Variants of a helical minibinder against a bacterial Nudix hydrolase domain

The starting design is a 71-residue minibinder that sets two helices against a bacterial Nudix hydrolase domain-containing protein.

Target sequence: MSDKERFKPYAATYLIMEKDGQVLLLRRFNTGYQDGNYSLVAGHLDGGETAKQCIVREAMEEAGIAISLADLAVVHVMHRLSPAREYFDIYLRTEKWNGDIINREPHKCDELKWCRLDSLPDNMLPEVRFALEKVCRNVPYGEFGWPD

Starting design: GMTPNEELLARLRKTKKALVRLLVAVQLSIDDAGDDSGEAKQIKQILFKLDDALKAVIYIVEDMVEEERRQ

Modelled complex:
């Protein structure tokens, strides 16, 4: 009853797969939002799952890999305001996964690419670039998209 | 309140999540057993094909629901 009247932000998870100073990026395609720009494996919490369970599900759905919950660490939380929605974005990092990386959603993503963390592409989601820069500096919390 | 197509979409999405959980389990089982050949890999590949087919069905039903909502 009372929960229906409380503000409920959206929650999303983002995956930082790190190998040899590189992160796996995906390029958005045909989604209607930020197409042509790189982002991470990511998605909304669907309810009834933890943030770690969410990103394990998304990693299989988008990249065809399995990640053990124990190999994930939360490294950044972003409180993000967009024109349509307010989010808590949880960034989780891993250096270990099972299976070969393949593009499992070619209708929404046209490239999976390893990019160096010290040389990220210019065409990235700005909130993702912001979060990655914070992670590289070991900053655990950030706010993005809020008016000054 | 849900329409029949919205109910179908919900069921398809639930099935999709179960299939993804199975894919994760199969892949972790391959790694734990050290079995990088044989039936477990064949099962994984077949499940990937099923997942592709299920995504295609979901895409079609999503379009049907979207079209109904524009009316």

All structures and binding outcomes here come from computation, not experiment. On binder helix 1, V20, L23 and V24 gather around target M60, K17 pairs with target D46, and Q27, L28 and D31 reach target N98. On helix 2, F48 lies between target M60 and R104, while D51, D52 and K55 also meet R104. Each mutant is compared with the reference, the best design so far.

The first mutant combines F48->Q and D51->E. Binder F48 touches target M60, G64, I102 and R104, and D51 forms a salt bridge with R104. Predicted binding is weaker. Q48 retains only R104, and E51 keeps the bridge but sits near target E61. Lost nonpolar packing and charge repulsion could each contribute.

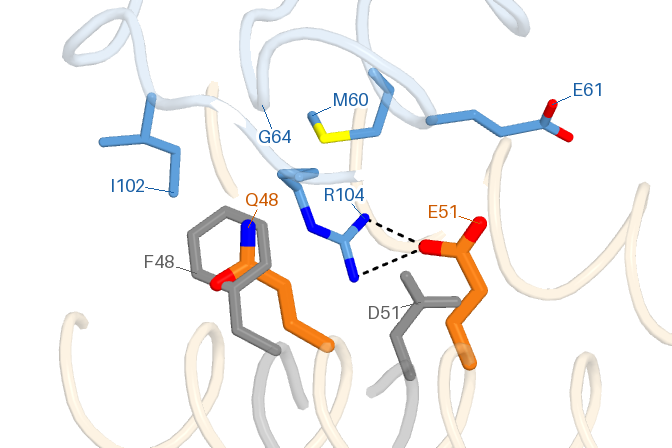
F48->Q and D51->E near target M60, E61, G64, I102 and R104, with old side chains gray, new ones orange and target residues blue. Here and below, any dashes link polar atoms that lie close in one sampled model; the text goes by what most predictions agree on, which may be fewer bonds.

Next come V20->A and I46->D. Binder V20 rests against target R57, M60 and E61, whereas I46 has no lasting contact. The pair is expected to help and becomes the reference. A20 touches only E61, binder D46 stays off the target, and binder R21 gains a salt bridge with target E49. A smaller residue at 20 may let the helix settle better, though neither replacement is tested alone.

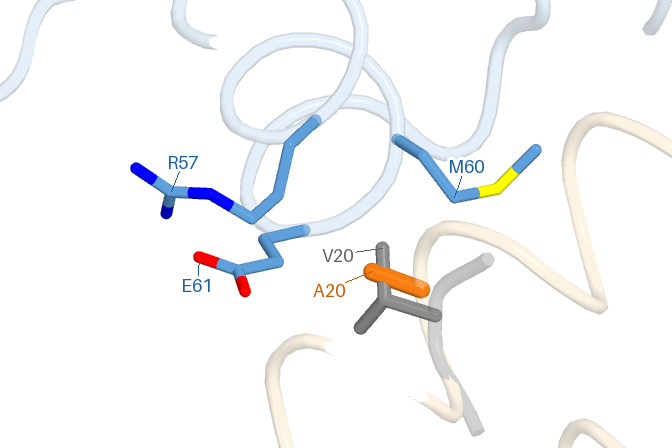
V20->A beside target R57, M60 and E61.

A20->D puts an acid in place of the alanine touching target E61. The result is computed to be strongly unfavorable. D20 meets target R57 but lies close to E61, and binder K17 loses its bridge to target D46. Repulsion between the neighboring acids probably disturbs this part of the helix.

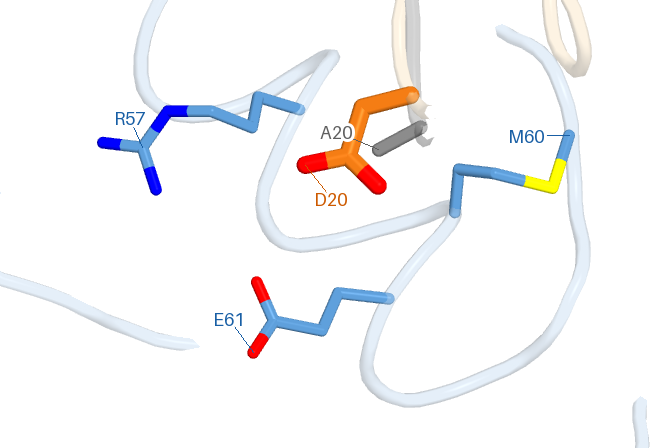
A20->D beside target R57, M60 and E61.

Y59->W enlarges a binder ring that leans on target H107 and hydrogen-bonds to it. The replacement is predicted to be neutral, so tyrosine stays. Tryptophan keeps the packing without the hydrogen bond, suggesting that the bond adds little.

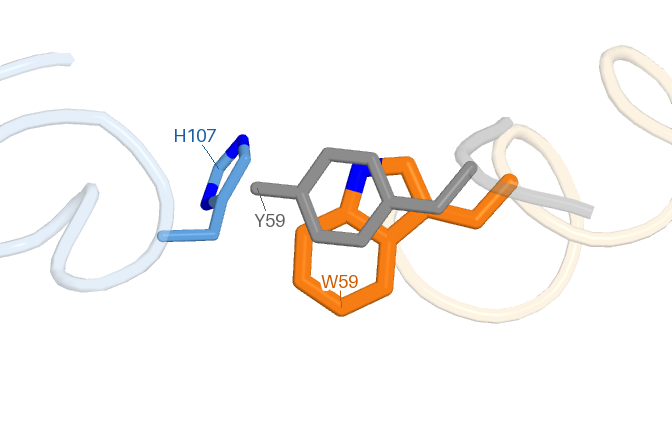
Y59->W next to target H107.

L23->M changes a binder residue in contact with target M60. Predicted binding is stronger, and M23 joins the reference. It still touches M60, while binder L28 gains target S68, F48 gains G64, and Q27 loses G99. The flexible, unbranched methionine may fit this nonpolar surface more comfortably.

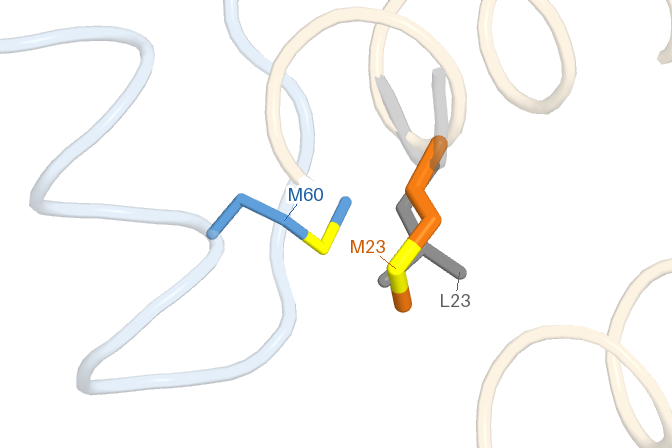
L23->M next to target M60.

D52->R reverses the charge of a binder residue salt-bridged to target R104. This mutant is far less likely to bind, by the model. R52 finds no stable partner, and binder F48 loses its packing against target M60 and G64 and its backbone hydrogen bond to R104. Placing one arginine near another plausibly unsettles the whole patch.

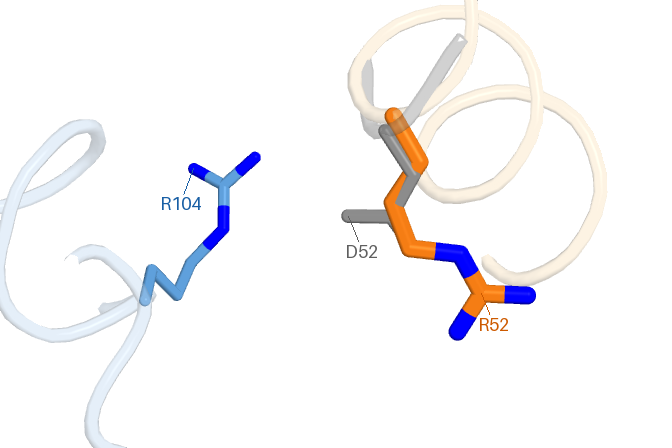
D52->R near target R104.

V24->W introduces a large ring where binder valine nestles against target V56, M60 and A66. It is expected to hurt badly. W24 keeps V56 and A66 and hydrogen-bonds to the backbone of target I67, but both it and binder F48 lose M60. The ring is probably too bulky to let the binder close around that methionine.

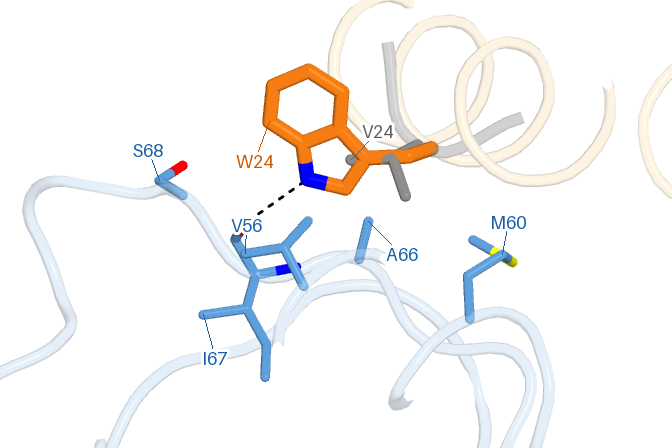
V24->W among target V56, M60, A66, I67 and S68.

L28->K places a charge where binder leucine covers target A66, I67, S68 and N98. The replacement is predicted to be deleterious. K28 only grazes N98, binder F48 loses target M60, and Y59 parts from target H107. Lysine likely favors water over the surface that leucine covers.

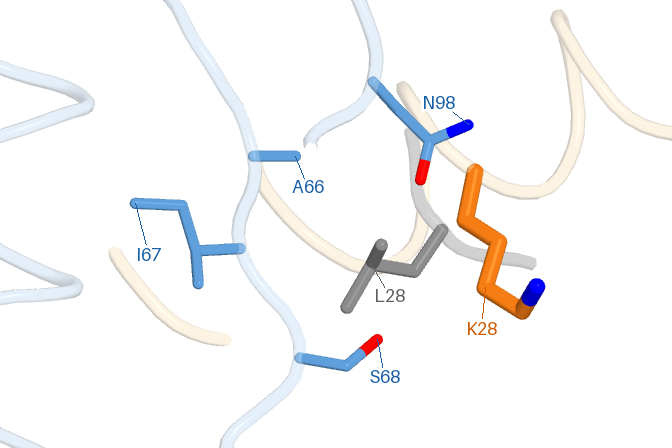
L28->K near target A66, I67, S68 and N98.

F48->A and Y59->T remove two binder rings, the first touching target M60, G64 and R104, the second H107. Predicted binding is weaker. A48 scarcely reaches R104, and T59 makes no consistent contact. Lost packing is the likely cost, though its division between the two sites is unknown.

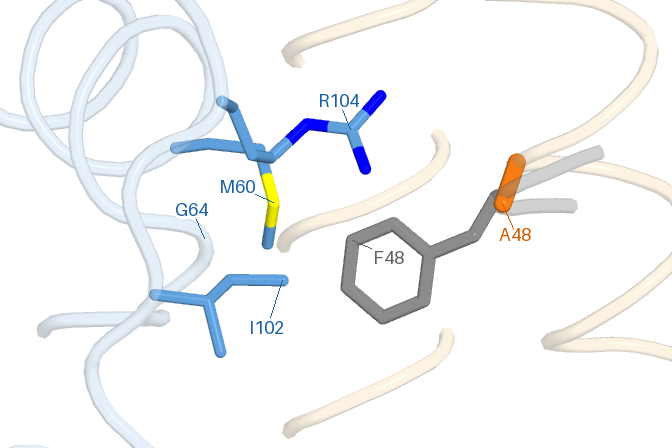
F48->A near target M60, G64, I102 and R104.

K55->R alters a binder residue that hydrogen-bonds to the backbone of target R104, close to its positive charge. Predicted binding is about the same, and the reference keeps lysine. Arginine makes the same bond and faces the same like charge, which probably explains the tie.

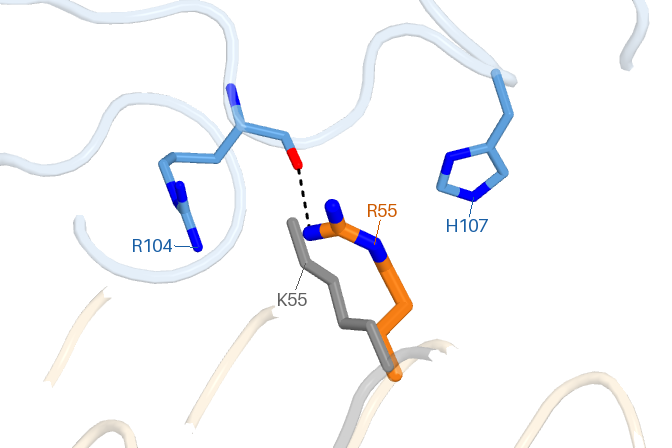
K55->R near target R104 and H107.

D52->Q substitutes a neutral amide for the binder acid paired with target R104. The change is computed to be strongly unfavorable. The model cannot place this mutant reliably on the target, so its contacts cannot be read. The outcome is consistent with a need for negative charge here.

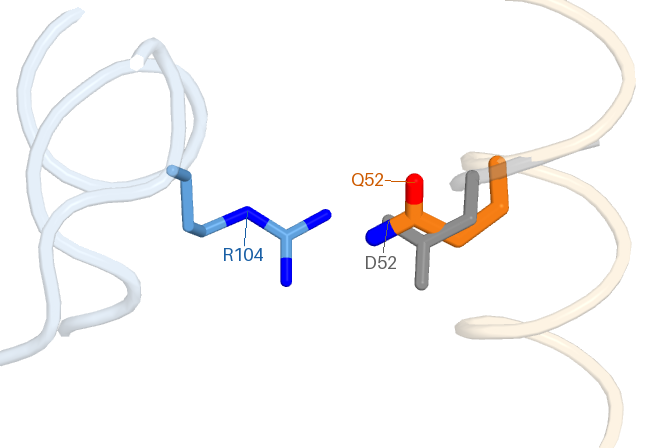
D52->Q near target R104.

D31->A trims a binder side chain that touches and hydrogen-bonds to target N98. It is predicted to be beneficial and is carried forward. A31 still meets N98 without the bond, and binder Q27 loses its contact with N98. The contacts do not explain the gain, although alanine may avoid the cost of drawing an acid out of water.

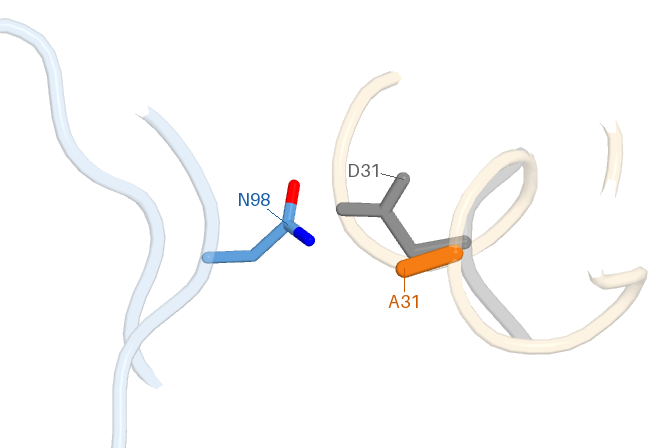
D31->A next to target N98.

K17->S and F48->I change both helices. Binder K17 bridges to target D46 and lies along R57, while F48 contacts target M60, G64 and R104. The mutant is less likely to bind, by the model. S17 merely brushes target R57 and E61, and I48 hardly reaches R104. Binder R21 loses its bridge to target E49, though Q27 gains hydrogen bonds to target N98. Either replacement could account for the decline.

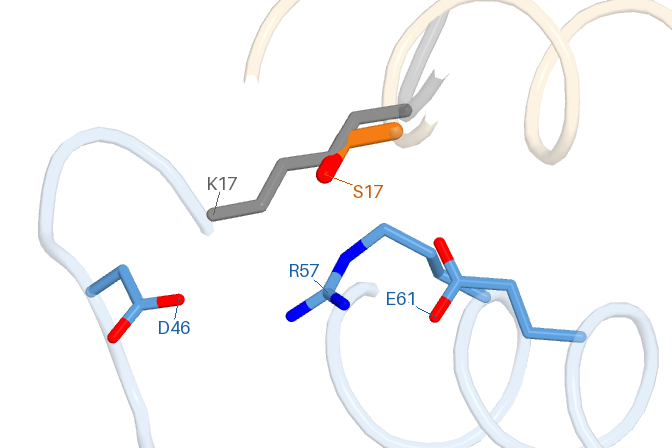
K17->S near target D46, R57 and E61.

Q27->S and L28->H alter binder neighbors that both touch target A66, with L28 also reaching I67 and S68. Together they are expected to hurt. S27 makes only glancing contacts, whereas H28 keeps leucine's partners and adds hydrogen bonds to target N98 and the I67 backbone. Binder F48 trades target M60 for I102. The new bonds apparently fail to repay the lost packing.

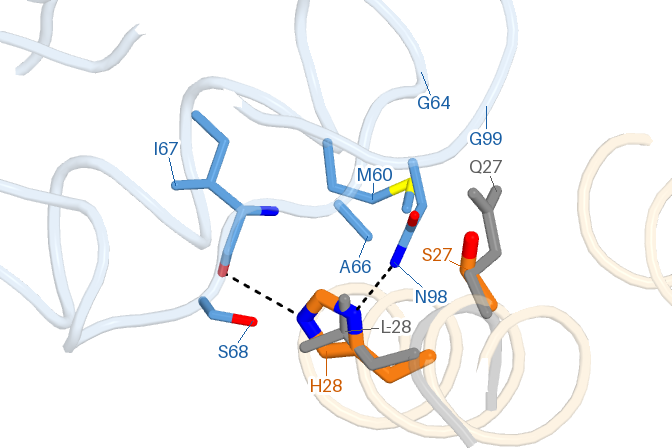
Q27->S and L28->H near target M60, A66, I67, S68 and N98.

F48->Y adds a hydroxyl to the binder ring that sits against target M60, G64 and R104. Predicted binding is weaker. Y48 hydrogen-bonds to the G64 backbone and still touches R104, but loses M60 and the backbone bond to R104. Accommodating the hydroxyl may pull the ring from its nonpolar seat.

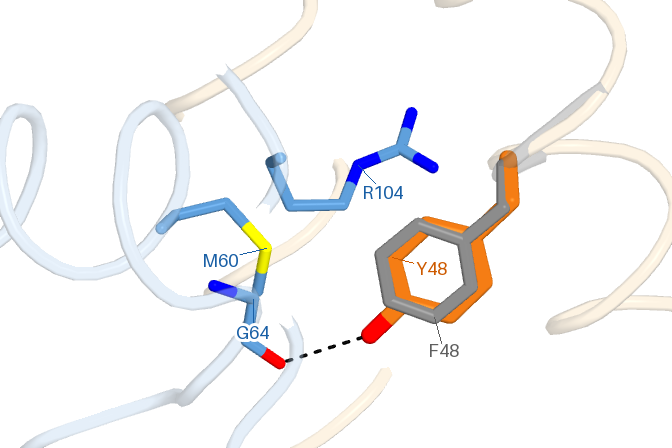
F48->Y among target M60, G64 and R104.

Y59->F removes the hydroxyl from the binder tyrosine that packs and hydrogen-bonds with target H107. The effect is predicted to be neutral, leaving the reference unchanged. F59 still rests on H107, again suggesting that the hydrogen bond is dispensable.

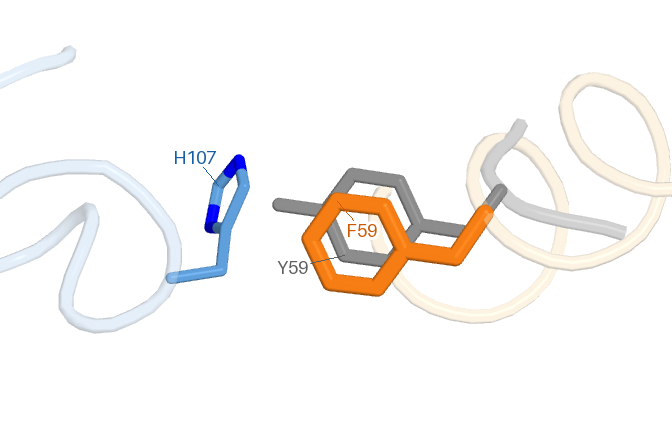
Y59->F next to target H107.

R21->M and D52->S replace binder residues that form salt bridges with target E49 and R104, respectively. The combination is computed to be unfavorable. M21 lies against target V56 and R57, S52 has no regular partner, and binder F48 loses its backbone bond to R104. Removing D52 is a plausible cause, given the other mutants there, but the effect of M21 cannot be separated.

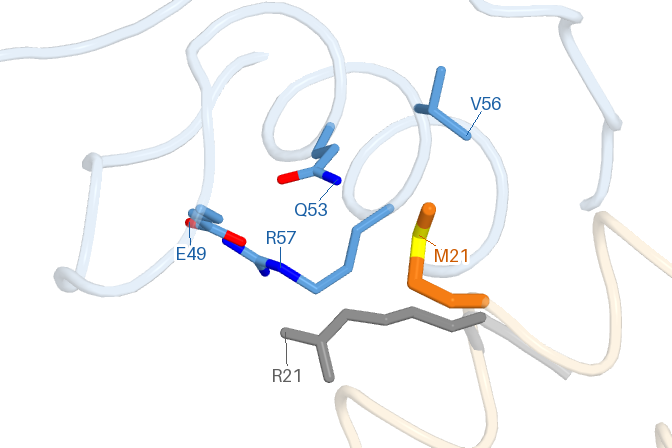
R21->M near target E49, Q53, V56 and R57.

The best design overall carries V20->A, L23->M, D31->A and I46->D. Its predicted binding is much stronger than that of the start, and its interface is modelled with confidence.

Final design: GMTPNEELLARLRKTKKALARLMVAVQLSIADAGDDSGEAKQIKQDLFKLDDALKAVIYIVEDMVEEERRQ

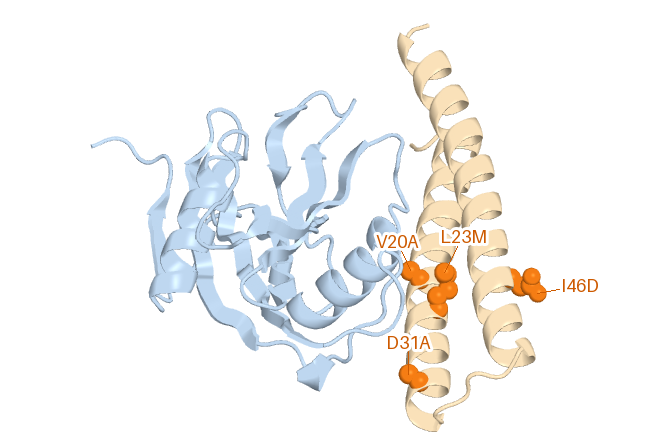
The final complex, with the target pale blue, the binder pale orange and side chains that differ from the start as orange spheres.

The predictions favor close nonpolar packing around target M60 and the adjoining loop, supplied by binder methionine at 23, a compact valine at 24, leucine at 28 and phenylalanine at 48. They also favor an acid at binder 52 facing target R104, with D51 alongside. Alanine suits binder 31 and probably 20, although the gain at 20 comes together with I46->D. Binder K17 and R21 offer positive partners to target D46 and E49, but their individual worth is untested. There is latitude at binder 55 for lysine or arginine, and at 59 for tyrosine, phenylalanine or tryptophan.

The predictions most strongly disfavor an acid at binder 20, a bulky ring at 24 and loss of the negative charge at 52. They also weigh against lysine at 28 and even an added hydroxyl at 48. Across these mutants, extra hydrogen bonds are not predicted to compensate when binder position 48 loses its contact with target M60.